User: The target is a YokE-like PH domain-containing protein from Ureibacillus.

Target sequence: MSLIAQHPYIKTERKVTRFEQFEIEHERIIYLYTDKVVTQYREFPIMDVMDFSYREIANQGGILYLHTLQGVYPYVVKSSPEAFITSYRAYFK

Starting nanobody, numbered sequentially along the chain: EVQLVESGGGLVQTGDSLRLSCAASGSISDVRYMAWFRQAPGKQRELVARVFKSGLINYADFAKVRFTISRDTAKQTVYLQMSSLRPEDTAVYYCAVGTSRGFYWGQGTQVTVSS

Folding the sequences together gives this model.
Amino acid sequence: MSLIAQHPYIKTERKVTRFEQFEIEHERIIYLYTDKVVTQYREFPIMDVMDFSYREIANQGGILYLHTLQGVYPYVVKSSPEAFITSYRAYFK
Amino acid sequence: EVQLVESGGGLVQTGDSLRLSCAASGSISDVRYMAWFRQAPGKQRELVARVFKSGLINYADFAKVRFTISRDTAKQTVYLQMSSLRPEDTAVYYCAVGTSRGFYWGQGTQVTVSS
């Protein structure tokens, strides 16, 4: 189990007061190991990982998609994850 | 746009061996891996094994000792050799391919292992 790549993603937490609504962005990291993908709250055995894809949104980051047999998991990113996806595809080629 | 044809399933006895085959055709130039999955009645579909273009192989824990995945690149065909079959191996076995365009499933072939 060796670390292959990592990429930051954003998790947004909404705070509500009686007068206002605030959004707080937390930076988290998705890690790609030889045997698993690890996020803040989830681990995916590599055998469950089918691929990654990326949807760019305008002139800012976008959404990194982790495709698994159980479903598709979205991760909001503020920078292109192309190097991360390239590392995955280069190792699992 | 990718066609997958499985064969080799059937009814066998506990302890028997069986070889599954799957031929891929169509738009296959960007295939990254070929794989076998299985789905037993009432259970979720699960990976049995996959083989990447590079020759890298992943096996499920239950398959590591008794099953062997291999491929014939010239024929774009993947095989699953199953040995020492048990009743719990009874399932529909699906061929699958992962490509840069998406993931494609075959129709499946039934394997039934009787006591």

Advisor: Every structure and binding outcome here is a computed prediction, not an experimental measurement.

User: The first trial makes two mutations in the binder's CDR2, Ser54→Glu and Tyr59→Asp. Ser54 hydrogen-bonds to the backbone of target Lys93, and Tyr59 grazes target Met47. Does the binder bind better?

Advisor: No, it is predicted to bind far worse, with no reliable pose. Lys93 ends the modelled target chain, so added negative charge might be repelled by its terminal carboxylate, though either mutation could be responsible. The starting sequence remains the working design.

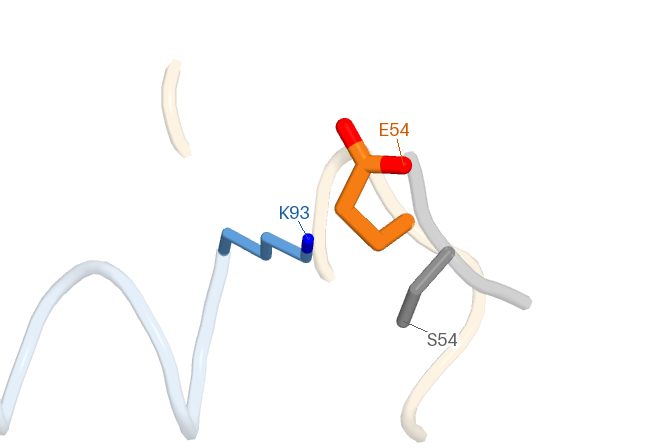
Ser54→Glu beside target Lys93, with the old side chain gray, the new one orange and target residues blue. Throughout, dashed lines are the polar contacts of just the one model drawn; the text counts only contacts that most of the models share.

User: Should I expect a boost from pairing Ser54→Glu with Asn58→Ser instead? Asn58, also in CDR2, brushes target Met47.

Advisor: No, expect a steep decline, again without a dependable pose. Both pairs share Glu54, making it the likely culprit, although it is not tested alone.

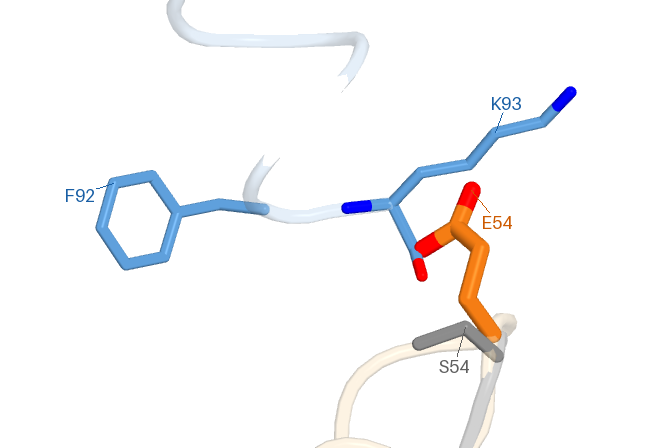
Ser54→Glu near target Phe92 and Lys93, overlaid on the earlier pose.

User: Phe52 in CDR2 rests against target Phe92 and Lys93, and Phe103 in CDR3 against target Met50. What happens with Phe52→Ile and Phe103→Met?

Advisor: Predicted binding drops sharply, and the model cannot place the binder with confidence. Branched isoleucine may be a poor substitute for a flat ring against target Phe92, but this trial cannot separate the two mutations.

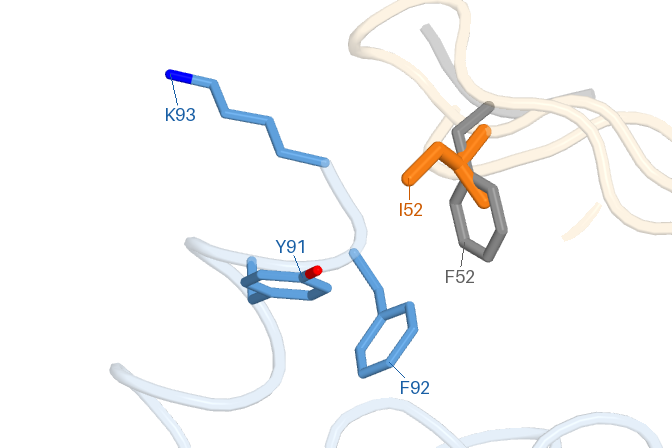
Phe52→Ile near target Tyr91, Phe92 and Lys93, overlaid on the earlier pose.

User: Arg50 in CDR2 hydrogen-bonds to the backbone of target Ile46 and Val49. Does Arg50→His make a better or a worse binder?

Advisor: A much worse one, by prediction, with no convincing pose. Arginine can donate hydrogen bonds to several backbone carbonyls at once, and histidine probably lacks the reach to do that here.

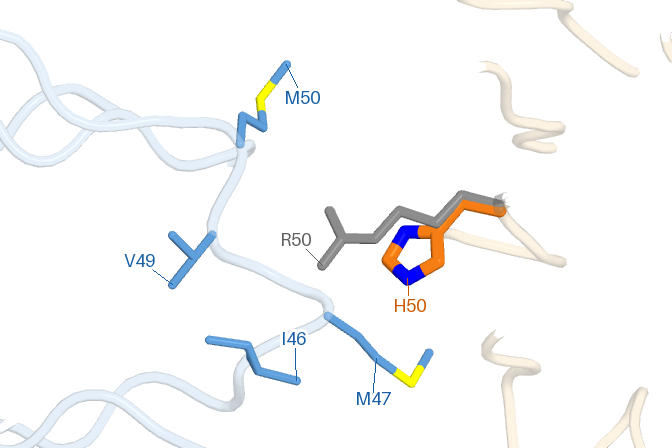
Arg50→His near target Ile46, Met47, Val49 and Met50, overlaid on the earlier pose.

User: Take the same arginine and Asn58, at the edge of target Met47. With Arg50→Tyr and Asn58→Leu, does the binder become less sticky?

Advisor: Yes, far less sticky in the prediction, and its placement is uncertain. Losing arginine's hydrogen bonds could be explanation enough, so this says little about Leu58.

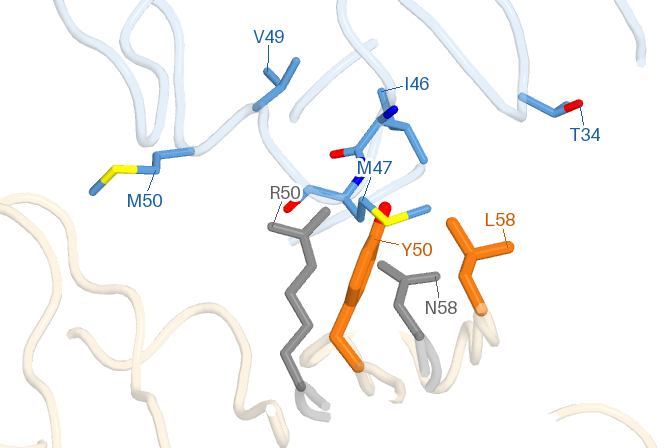
Arg50→Tyr and Asn58→Leu with target Thr34, Ile46, Met47, Val49 and Met50.

User: Gly98 in CDR3 has no steady contact with the target. How does Gly98→Leu affect the bound state?

Advisor: The modelled bound state is stabilised. Leu98 packs against target Asp51, probably filling space that glycine leaves empty. This mutation joins the working design.

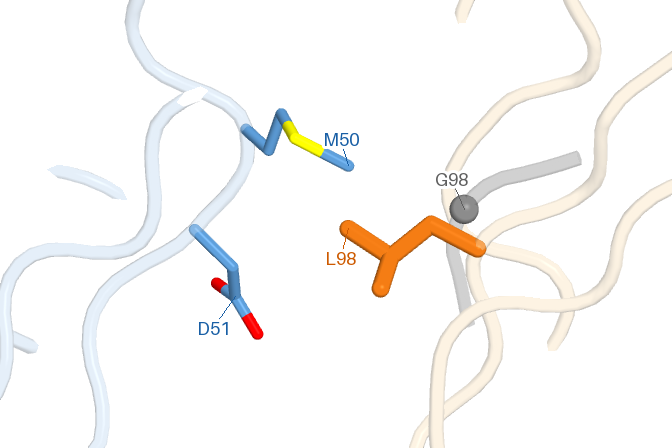
Gly98→Leu beside target Met50 and Asp51.

User: Does it bind better with Arg50→Glu and Phe52→Tyr? These replace the arginine bonded to target Ile46 and Val49 and the ring lying on target Phe92 and Lys93.

Advisor: No, predicted binding is far worse, and no clear pose emerges. Glutamate cannot donate those hydrogen bonds and would face carbonyl oxygens with a negative charge. That may mask any effect of Tyr52.

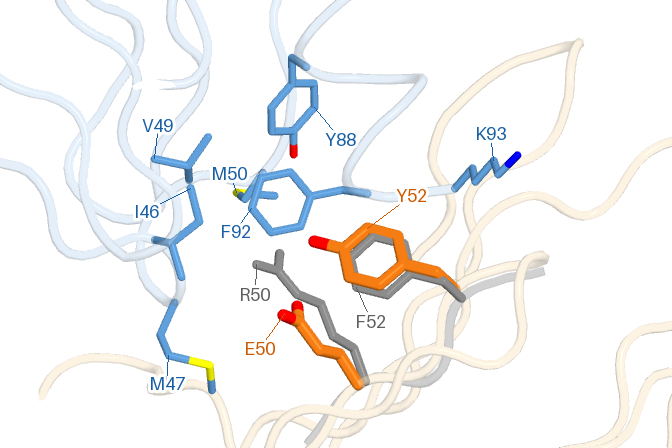
Arg50→Glu and Phe52→Tyr near target Ile46, Val49 and Phe92, overlaid on the earlier pose.

User: Should I expect Phe103→Leu, at the CDR3 contact with target Met50, to boost binding?

Advisor: No, expect a decline. Leu103 still packs against Met50, so the contacts offer no clear explanation, though its branched shape may fit less well. The working design keeps Phe103.

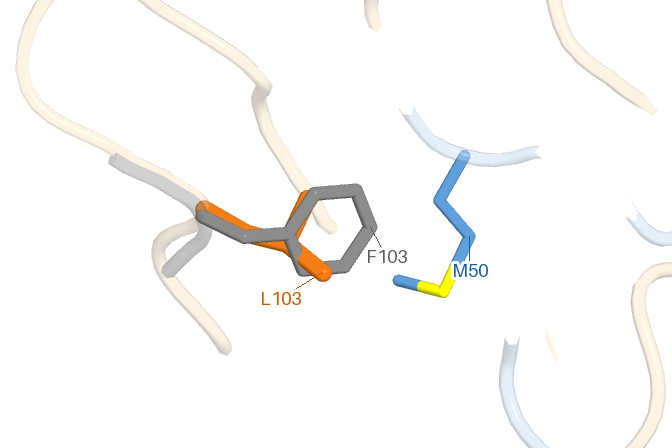
Phe103→Leu beside target Met50.

User: In the working design, Tyr33 of CDR1 hydrogen-bonds to the backbone of target Met50, and Asn58 lies against target Met47. What happens with Tyr33→Phe and Asn58→Gln?

Advisor: Predicted binding increases, and both mutations carry forward. Phe33 loses the hydrogen bond and only skims Met50, while Gln58 maintains the packing on Met47. The hydroxyl seems dispensable, and the longer glutamine may fit more comfortably, but neither mutation can be credited alone.

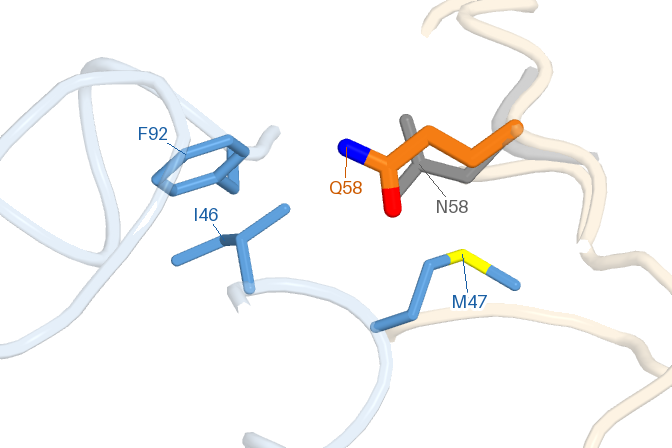
Asn58→Gln with target Ile46, Met47 and Phe92.

User: Tyr59 makes glancing contact with target Met47, and Phe103 sits on target Met50. Do Tyr59→Val and Phe103→Met give a better or a worse binder?

Advisor: A better one, as predicted, so the working design takes both. Val59 touches Met47 only lightly, as does Met103 with Met50, which leaves the gain unexplained. Flexible methionine may adapt where leucine does not, or Val59 may supply the benefit. Since Met103 is tolerated here, Ile52 looks the likelier problem in the third trial.

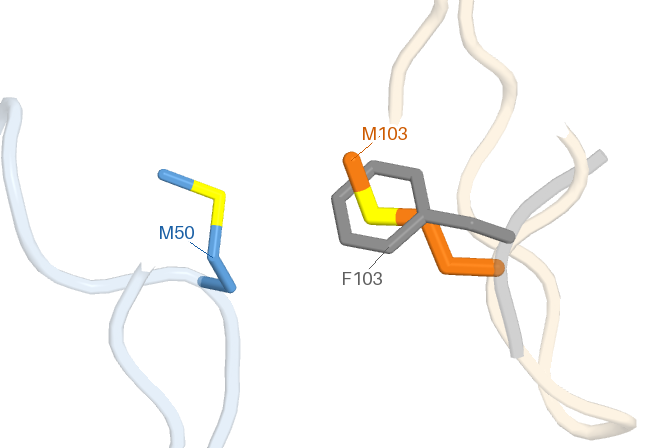
Phe103→Met beside target Met50.

User: Leu56 in CDR2 packs against target Phe92, and Leu98 against target Asp51. With Leu56→Trp and Leu98→Phe, does the binder become less sticky?

Advisor: Yes, it is predicted to be much less sticky. Trp56 still meets Phe92, and Phe98 reaches both Met50 and Asp51. However, binder Phe37 loses contact with target Met50, and binder Ser54 loses its packing and backbone-to-backbone hydrogen bond with target Lys93. One or both larger rings may push the binder out of position, so both leucines stay.

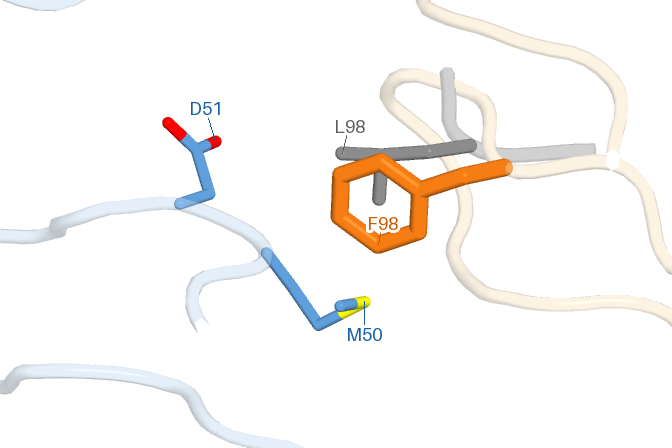
Leu98→Phe beside target Met50 and Asp51.

User: Phe33 has only slight contact with target Met50. How does Phe33→Asp affect the bound state?

Advisor: The computed bound state is strongly destabilised, with no trustworthy pose. Tyrosine and phenylalanine both serve here, suggesting that the ring matters more than its light contact implies. Aspartate also brings negative charge near target Met50 and its acidic neighbour, Asp51.

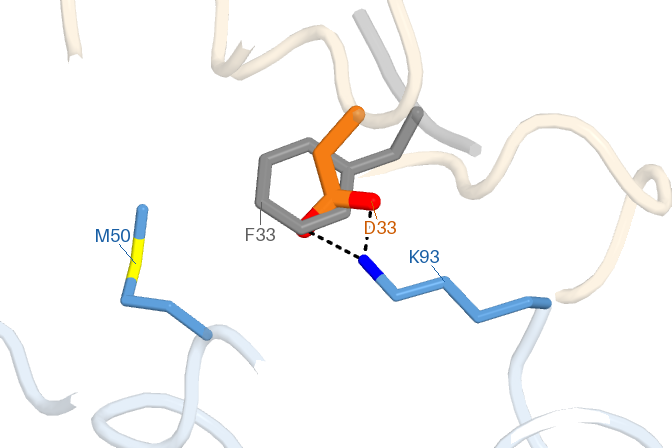
Phe33→Asp with target Met50 and Lys93.

User: Arg50 still holds the backbone of target Ile46 and Val49. Does the working design bind better with Arg50→Tyr alone?

Advisor: No, far worse by prediction, without a settled pose. Histidine, glutamate and tyrosine variants all fare alike, which suggests that this site needs arginine's reach and multiple hydrogen-bond donors.

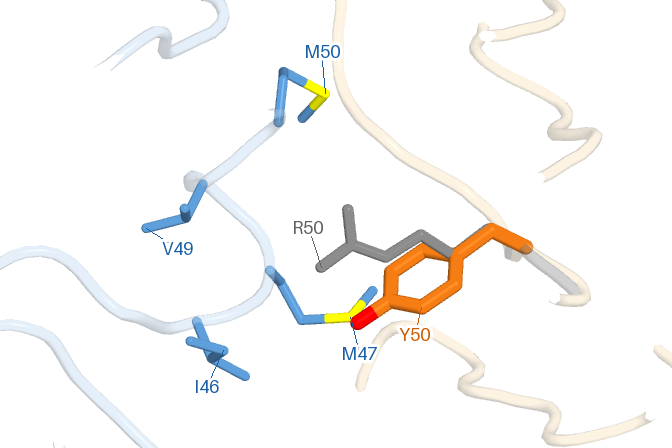
Arg50→Tyr near target Ile46, Met47, Val49 and Met50, overlaid on the earlier pose.

User: Phe52 rests on target Phe92. Should I expect a boost from Phe52→Arg?

Advisor: No, expect a large decline. Arg52 packs against Phe92 and adds a hydrogen bond to its backbone, but binder Leu98 loses target Asp51 and binder Trp105 loses target Leu69. The new bond seems to come with a shift that costs contacts elsewhere.

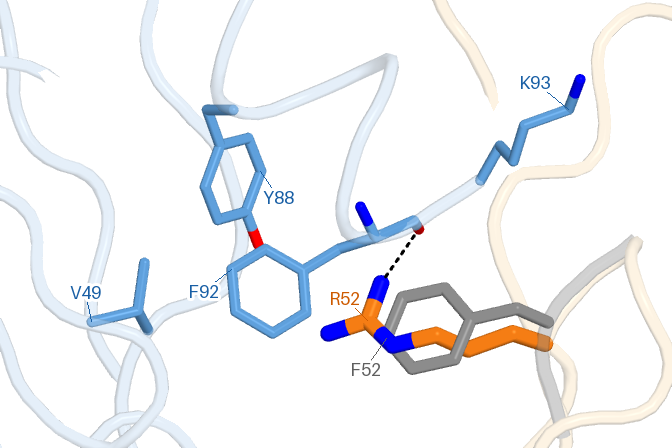
Phe52→Arg with target Val49, Tyr88, Phe92 and Lys93.

User: Ser54 packs against target Lys93 and hydrogen-bonds to its backbone, partly through its own backbone. What happens with Ser54→Gly?

Advisor: Predicted binding increases, and Gly54 enters the working design. It hardly touches Lys93, but binder Leu56 gains a backbone-to-backbone hydrogen bond with that residue. Glycine may let the loop settle closer, whereas glutamate would add bulk and charge.

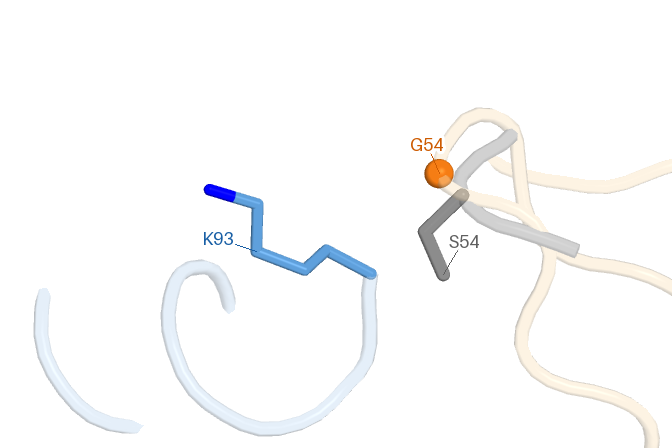
Ser54→Gly beside target Lys93.

User: Phe52 lies against target Phe92 and Lys93, and Leu98 against target Asp51. Do Phe52→Leu and Leu98→Ser make a better or a worse binder?

Advisor: A far worse one in the prediction, with no reliable pose. Both mutations shrink a packing side chain, and either could contribute. The working design is unchanged.

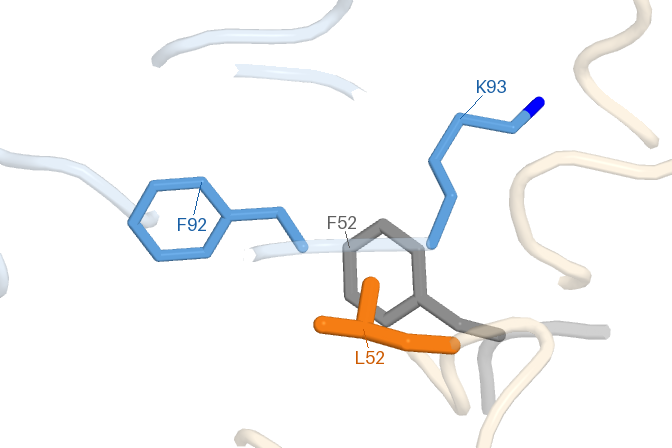
Phe52→Leu beside target Phe92 and Lys93.

User: Which design is best overall, and what does this target want from a binder?

Advisor: The best carries Tyr33→Phe, Ser54→Gly, Asn58→Gln, Tyr59→Val, Gly98→Leu and Phe103→Met. It has a confidently modelled interface and is predicted to bind far better than the start.

Final sequence: EVQLVESGGGLVQTGDSLRLSCAASGSISDVRFMAWFRQAPGKQRELVARVFKGGLIQVADFAKVRFTISRDTAKQTVYLQMSSLRPEDTAVYYCAVLTSRGMYWGQGTQVTVSS

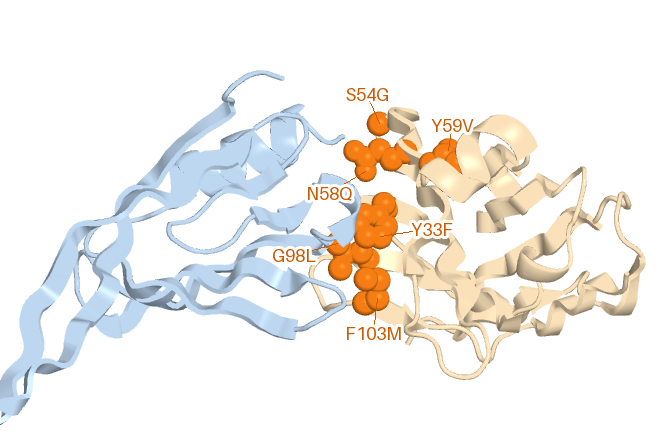
The whole final complex, with the target pale blue, the binder pale orange and side chains that differ from the start as orange spheres.

The predictions favor binder Arg50 to hydrogen-bond with the backbone of target Ile46 and Val49, and binder Phe52 to cover target Phe92 and Lys93. Every variant replacing either fares far worse. At the end of the target chain, they favor a flexible Gly54 in the binder, with Leu56 packing on target Phe92 and bonding to the Lys93 backbone.

Around target Met50 and Asp51, they favor nonpolar binder side chains: an aromatic ring at 33, leucine at 98, and methionine or phenylalanine rather than leucine at 103. Binder Gln58, against target Met47, and Val59 are supported only as members of pairs.

The binder's Arg32 forms a salt bridge with target Asp51, despite lying near the like-charged target Arg89. In the framework, binder Phe37 and Trp105 pack on target Leu69, Phe37 also on target Met50, and binder Leu47 on target Met47. These four positions contribute contacts but are never varied.

The predictions argue against acidic residues at binder positions 33, 50 and probably 54, against enlarging 56 and 98 together, and against gaining one contact at the expense of the surrounding fit.